# A minibinder for a Nocardioides monooxygenase

The target is the antibiotic biosynthesis monooxygenase from Nocardioides bruguierae.

Target sequence: MTDTRPADAENVVLRGTLTAPDAQVATLVETHMPRHVELSLAEPGCLHFEVTPAAAPLTWELSERFVDTAAFRAHQARGAASEWATVSALLSEDFRITGLTD

Starting binder: MPELTAKEKAEAIRAAIREALRRNDTPRDAARDIVFAYFELGMEPELFKEIVEEEGKSDPKAREVFEPLENYV

This is the structural model for those sequences.
């Protein structure tokens, strides 16, 4: 393989937090997040997808990396069609995204 | 009670959406009630999304409640 990847320069990186408004919604997150992580990691352009409980209550830290903008948009489209979208609509989001070209 | 048909679930969720909008002052609280009703009914996500979009066309309050469902991580 002679290909030298420009991959890191094209990567989309998302970092931040999700916060549930209460414990009942947090239970929904705990129920549905594992499948969302599993499906995200199975996406062809997903390089990293990690969700961990934060120190703050009802809060998770997100760390995501995709090969390029198209991969990130495909991820968003799959998520929008999934049950995860229904749960995540209840969450407060605080994200930083880098690398988008669109 | 036997499992509801897709049509019966659709009728139930429309009623739940309308009740949540009537009962709650904020879009976030209405969304919470609706999402819990959705999971209680066990209906297909695509049907739920379709119904949510239909309700949003007829009621500005419903649209405000459901707009966040379009943002995903």
């Amino acid at each position: 393989m002679t290909d030298t990847r420009p991959a890191d320069a094209e990567n989309v990186v998302l970092r931040g937090t999700l916060t549930a408004p209460d414990a009942q919604v947090a239970t929904l997150v705990e129920t549905h997040m594992p499948r969302h992580v599993e499906l995200s990691l199975a996406e062809p352009g997903c390089l990293h997808f990690e969700v961990t409980p934060a120190a703050a209550p009802l809060t998770w830290e997100l760390s995501e990396r995709f090969v390029d903008t198209a991969a990130f948009r495909a991820h968003q489209a799959r998520g929008a069609a999934s049950e995860w979208a229904t749960v995540s609509a209840l969450l407060s989001e605080d994200f930083r995204i880098t690398g988008l070209t669109d | 009670m036997p499992e509801l048909t897709a049509k019966e679930k659709a009728e139930a969720i429309r009623a739940a959406i309308r009740e949540a909008l009537r009962r709650n002052d904020t879009p976030r609280d209405a969304a919470r009630d609706i999402v819990f009703a959705y999971f209680e009914l066990g209906m297909e996500p695509e049907l739920f999304k379709e119904i949510v979009e239909e309700e949003g066309k007829s009621d500005p309050k419903a649209r405000e409640v459901f707009e966040p469902l379009e943002n995903y991580v």

Every structure and binding effect here is a computed prediction, with no experimental measurement behind it.

## The binder's tail and second helix

We begin with E19A, K61L, P68R and Y72P, a variant that ranks far better than the start. The binder's new R68 hydrogen-bonds to the backbone of target A89 and L91, which proline could not do. P72 keeps the tyrosine's contact with target G79 and adds A80 and A85, suggesting that a compact ring suits these small residues. Positions 19 and 61 make no lasting contact. No single replacement can take the credit, and all four pass into our best design so far, the incumbent.

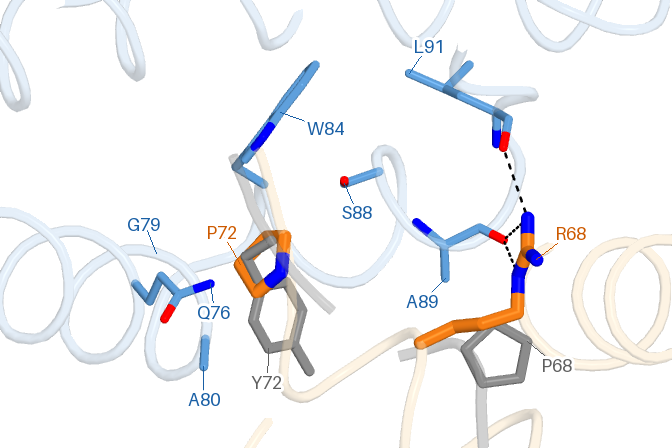
Y72P and P68R near target G79, A80, A89 and L91, with old side chains gray, new ones orange and target residues blue. Here and below, any dashes link polar atoms that lie close in one sampled model; the text goes by what most predictions agree on, which may be fewer bonds.

F36Y, F39P, R68L and E70S together rank worse, so the incumbent stays. Binder Y36 gains a hydrogen bond to target D22 but leaves Q24 and L28. P39 loses the phenylalanine's contacts and may distort the helix, while L68 gives up the backbone hydrogen bonds.

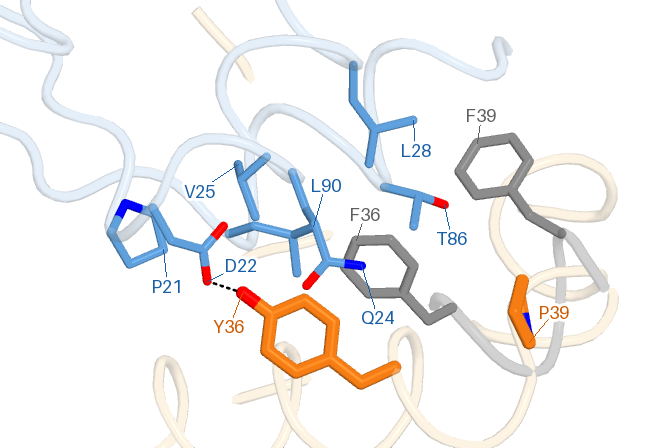
F36Y and F39P with target D22, Q24, V25 and L28.

With L69V and P72Y, the design is a far poorer predicted binder, and we keep neither. Leucine rests against target T86 and A89, whereas the shorter valine only grazes A85 and A89. The restored tyrosine loses hold of target G79 and A80. Binder V73 also loses contacts, so the tail may be less well seated.

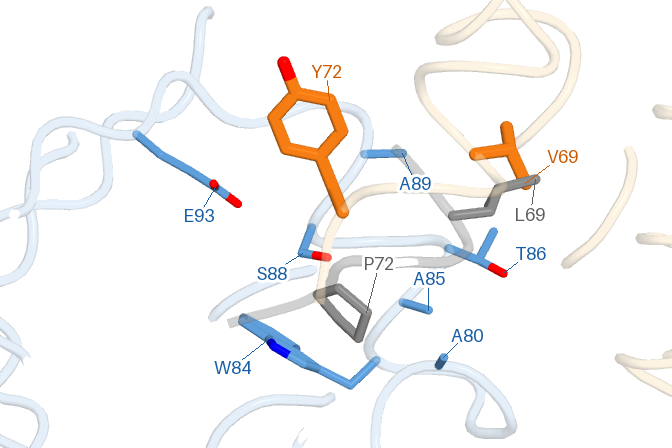
P72Y and L69V near target A80, A85, T86 and A89.

The calculation strongly disfavors R28I, F39V, R68E and E70D, leaving the incumbent in place. Removing the binder's arginines costs hydrogen bonds to target S92 and to the backbone of A89 and L91. V39 still reaches target L28, but not H32. The losses are too scattered to blame on one replacement.

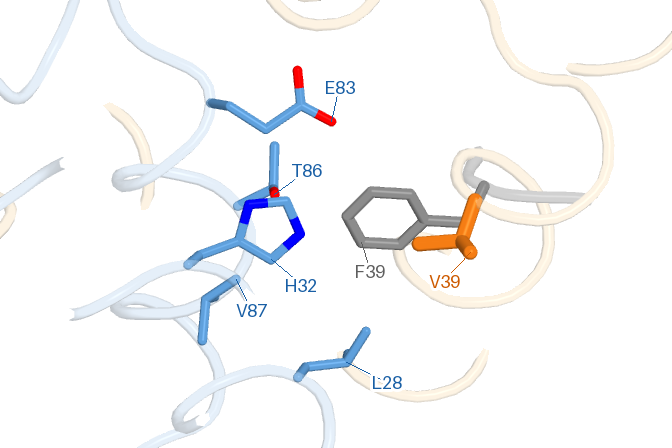
F39V facing target L28, H32 and E83.

Next come F39K and E70Q, which rank better and give us a new incumbent. Lysine keeps the phenylalanine's contact with target L28, while its charged tip forms a salt bridge with E83 and a hydrogen bond to T86. Since binder position 70 only skims the target either way, lysine is the likelier contributor.

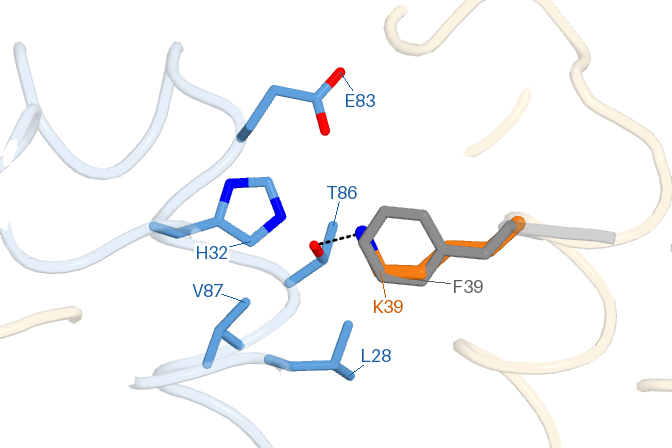
F39K among target L28, E83 and T86.

## Around target D22, A89 and L90

A31I, R32I, F36M and R68Q come out far behind in the prediction and are dropped. The binder's isoleucines find nonpolar contacts at target P21, A89 and L90, but the salt bridge to D22 and hydrogen bond to Q24 disappear. M36 makes only glancing contact, and Q68 none that lasts. The new nonpolar contacts apparently cannot compensate.

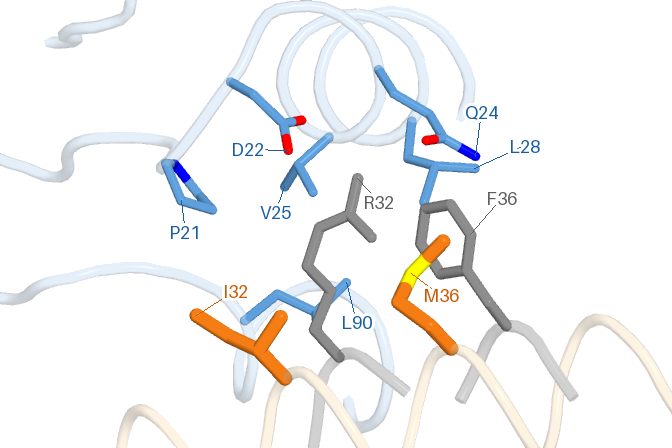
R32I and F36M near target P21, D22, Q24 and L90.

The pair A31L and Y38F ranks far worse, and the incumbent holds. Binder L31 sits more fully against target A89 and L90, yet F38 loses T86, K39 loses its bonds to E83 and T86, and K49 releases the backbone of A80. Extra bulk at 31 may shift the helix, or the missing hydroxyl at 38 may matter.

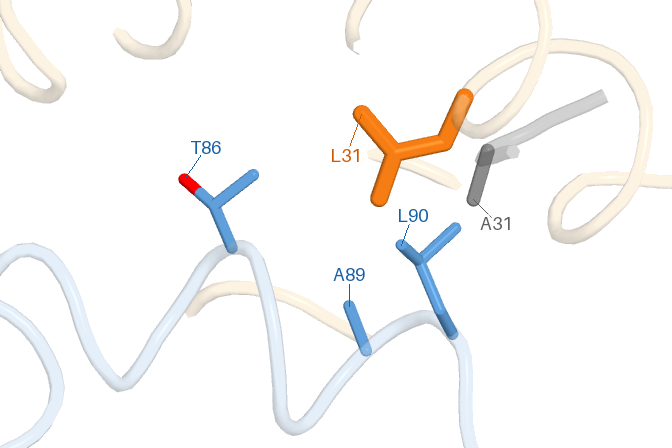
A31L beside target T86, A89 and L90.

R28V, V35A, K49R and L69I also rank far worse and are discarded. The calculation cannot place this binder reliably, so there are no new contacts to read. All four original residues touched the target, including binder V35 against T86 and L90.

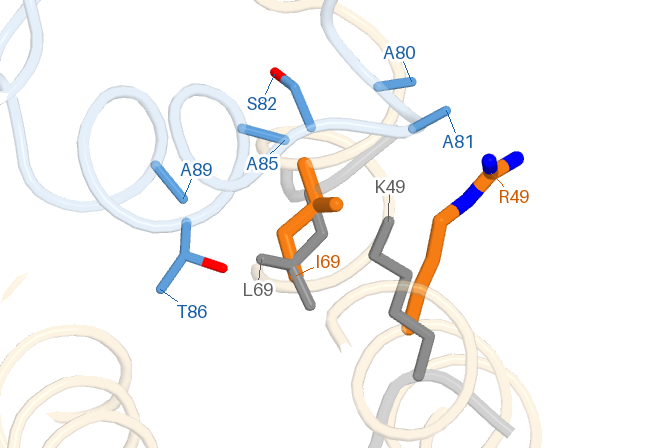
L69I and K49R with target A80, T86 and A89.

A variant carrying R28K and A31T is predicted to bind more weakly, and is not kept. Lysine preserves the hydrogen bond to target S92 but loses L90, while threonine settles against A89. Binder R32 also slips off target V25, so the cost may come from small shifts along the helix.

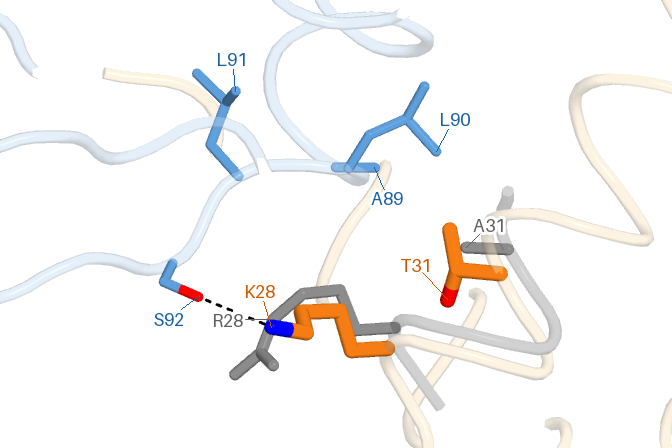
R28K and A31T near target A89, L90 and S92.

R32Y with P72A ranks about level, so the incumbent remains. Tyrosine trades the salt bridge with target D22 for a hydrogen bond, and lays its ring against P21 and V25. Alanine touches target A85 instead of G79 and A80. Both replacements could be neutral, or they could offset each other.

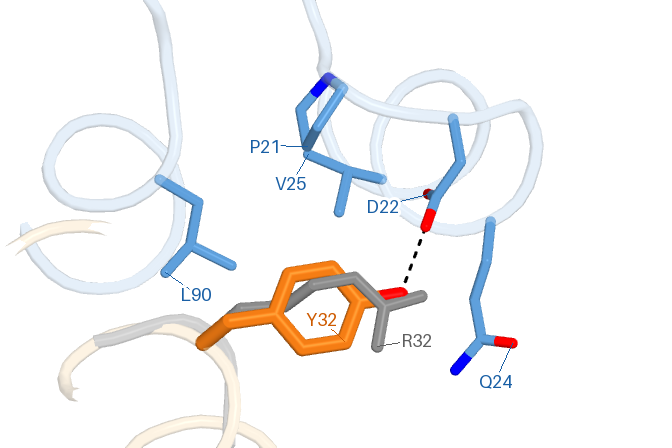
R32Y against target P21, D22 and V25.

## The tail pocket and target residues 80 to 91

K39Q and V73T are disfavored by the calculation, and we carry neither forward. Neutral glutamine cannot keep the salt bridge to target E83. At the binder's last position, threonine retains target F95 but loses L18 and L62, plus a backbone hydrogen bond to H36. It has valine's shape, but its hydroxyl probably suits this nonpolar pocket less well.

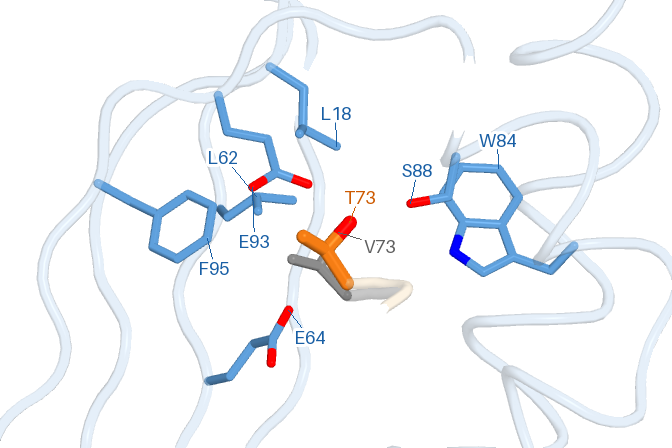
V73T near target L18, L62, E93 and F95.

K49L with R68M makes a poorer predicted binder, so nothing changes. Both nonpolar side chains stay near the target, but neither can donate the hydrogen bonds that reached its backbone at A80, A89 and L91. That combined loss plausibly explains the result.

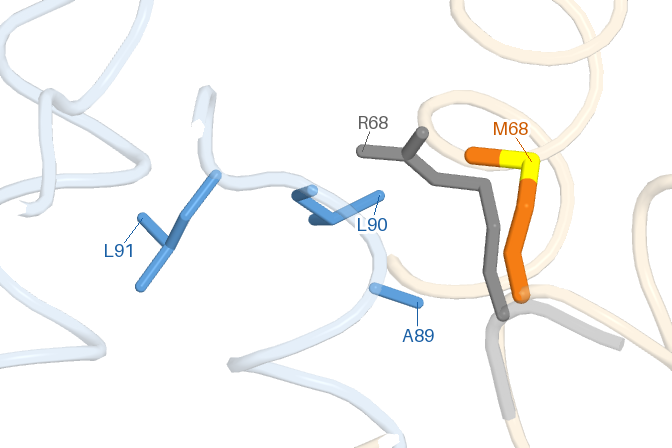
R68M beside target A89, L90 and L91.

R32Y with P45L comes out ahead in the prediction and becomes the incumbent. Tyrosine again covers target P21 and V25 and hydrogen-bonds to D22. Binder L45 reaches target S82, where proline had no lasting contact. The earlier tie makes leucine an appealing explanation, but that variant also carried P72A, so we cannot separate the effects.

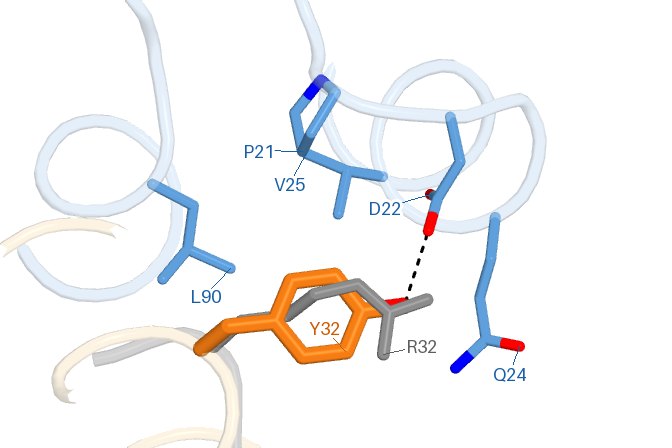
R32Y with target P21, D22, Q24 and V25.

## Across the helices and tail

A31T, Y32R, K49M and N71S leave the ranking essentially unchanged and are not adopted. Binder R32 recovers its bonds to target D22 and Q24, and T31 contacts A89 and L90. These gains may balance the hydrogen bonds lost from binder 49 to target A80 and from 71 to Q76.

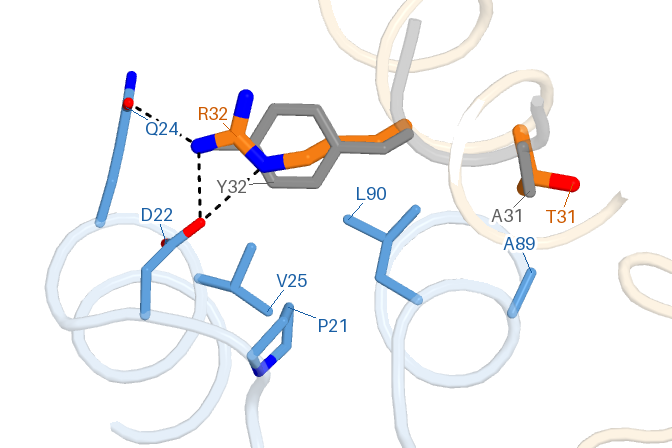
Y32R and A31T near target D22, Q24, A89 and L90.

The calculation heavily disfavors F36I, Y38A, R68H and P72E, and the incumbent stands. No dependable binding arrangement emerges. The variant removes the binder tyrosine that engages target E83 and T86, and puts a charge where proline met G79 and A80, but we cannot identify the cause.

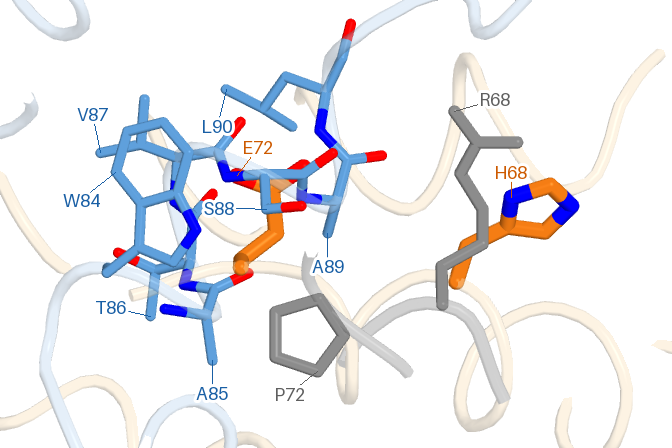
P72E and R68H, with the variant laid onto the earlier design's pose, near target W84, A85, S88 and A89.

A31E, L45M, K49H and P72L fall far behind in the prediction and are set aside. Again the binder's placement is uncertain. A glutamate beside the target's nonpolar A89 and L90 could be costly, though that is only a chemical guess.

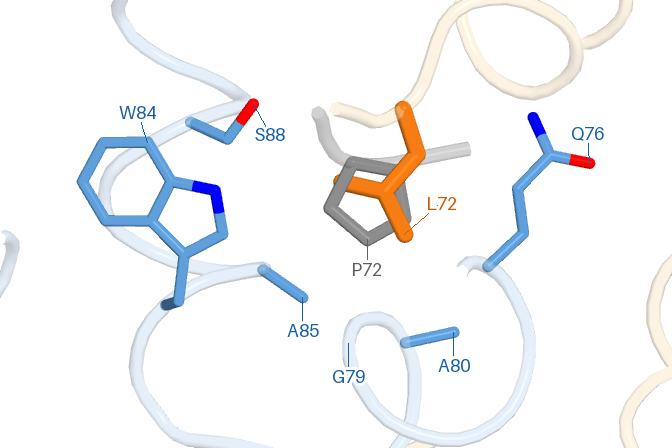
P72L near target G79, A80 and A85.

R28K with Y32H ranks about the same, and we retain the incumbent. This time lysine keeps both target L90 and the hydrogen bond to S92. Histidine only brushes target P21, D22 and V25, so the tie suggests that the tyrosine's contacts are not essential.

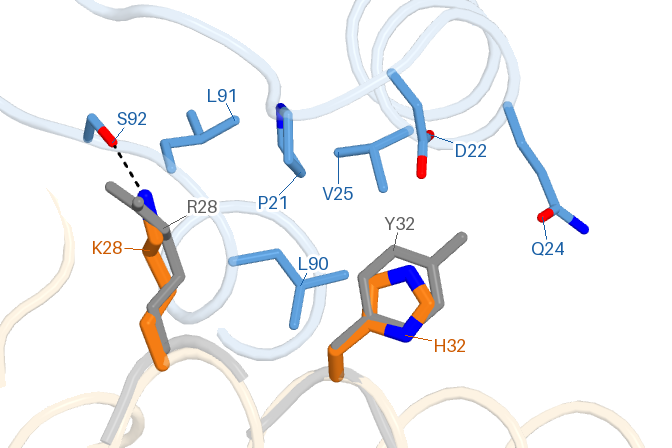
Y32H and R28K with target P21, D22, V25, L90 and S92.

F36S and R68A produce no clear change in predicted binding, and the incumbent continues. Serine abandons target Q24, V25 and L28, while alanine touches A89 without the arginine's hydrogen bonds. Binder L45 gains target A81, but the contacts hardly explain the tie. This cautions us against blaming earlier setbacks on positions 36 or 68 alone.

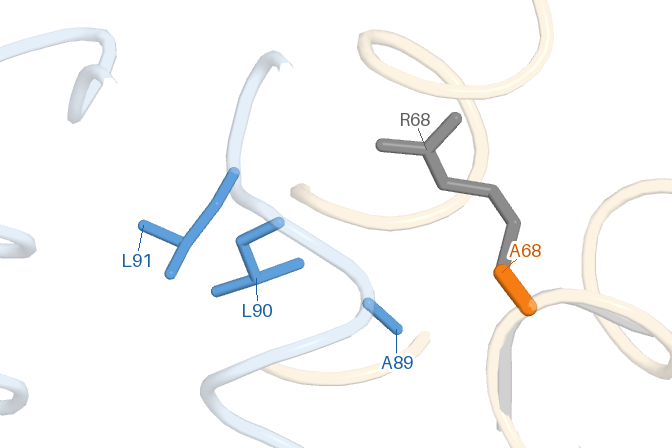
R68A next to target A89, L90 and L91.

K39R with L69H ranks worse and is not retained. Arginine keeps the positive charge, yet contacts target L28 without bonding to E83 or T86, so geometry seems to matter as well. Histidine preserves leucine's contacts with target T86 and A89, though with a more polar side chain.

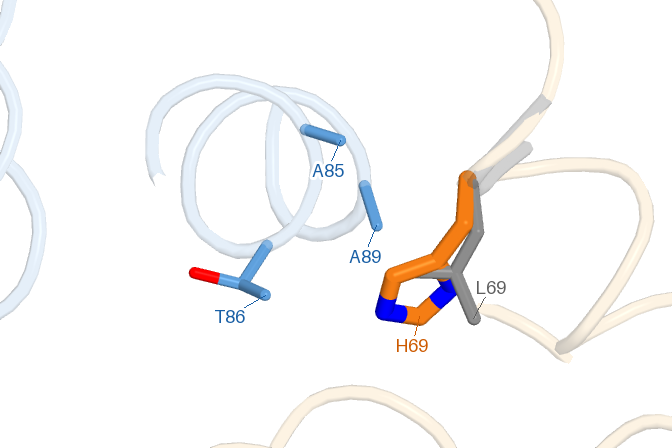
L69H against target A85, T86 and A89.

## What this target wants from a binder

The best design overall is the R32Y and P45L variant, which also inherits E19A, F39K, K61L, P68R, E70Q and Y72P. It ranks far better than the start, with a confidently predicted interface.

Final binder: MPELTAKEKAEAIRAAIRAALRRNDTPRDAAYDIVFAYKELGMELELFKEIVEEEGKSDPLAREVFERLQNPV

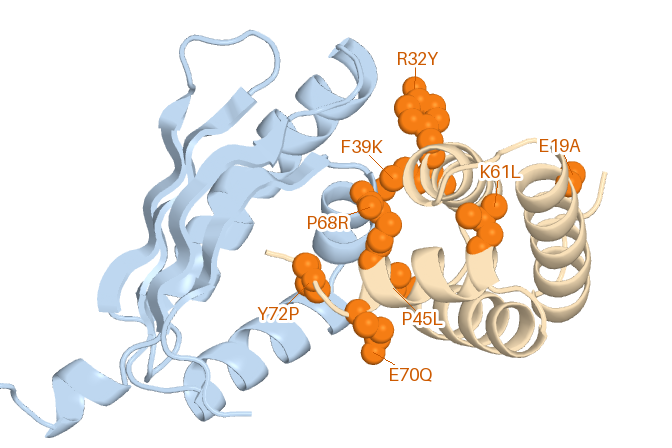
The whole final complex, with the target pale blue, the binder pale orange and side chains that differ from the start as orange spheres.

The predictions favor a binder that surrounds the target's helix at E83 to L90. Binder V35 and L69 supply nonpolar contact with T86, A89 and L90, while Y38 hydrogen-bonds to E83. Lysine at 39 reaches both E83 and T86, and variants with glutamine or arginine there rank worse. Leucine at 45 adds contact with target S82.

In the tail, the predictions favor compact proline at 72, with alanine apparently tolerated. Nonpolar V73 sits among target L18, L62 and F95, its backbone hydrogen-bonded to H36, H75 and S88. At binder 28, arginine or sometimes lysine serves target L90 and S92.

Binder position 32 accepts tyrosine, arginine or histidine near target D22. F36, K49 and R68 make plausible contacts, but each is replaced in a variant that ties. The predictions argue against large residues at binder 31 or 72, branching close to the backbone at 69, and losing the tyrosine at 38. Because replacements always came in groups, these preferences remain inferences.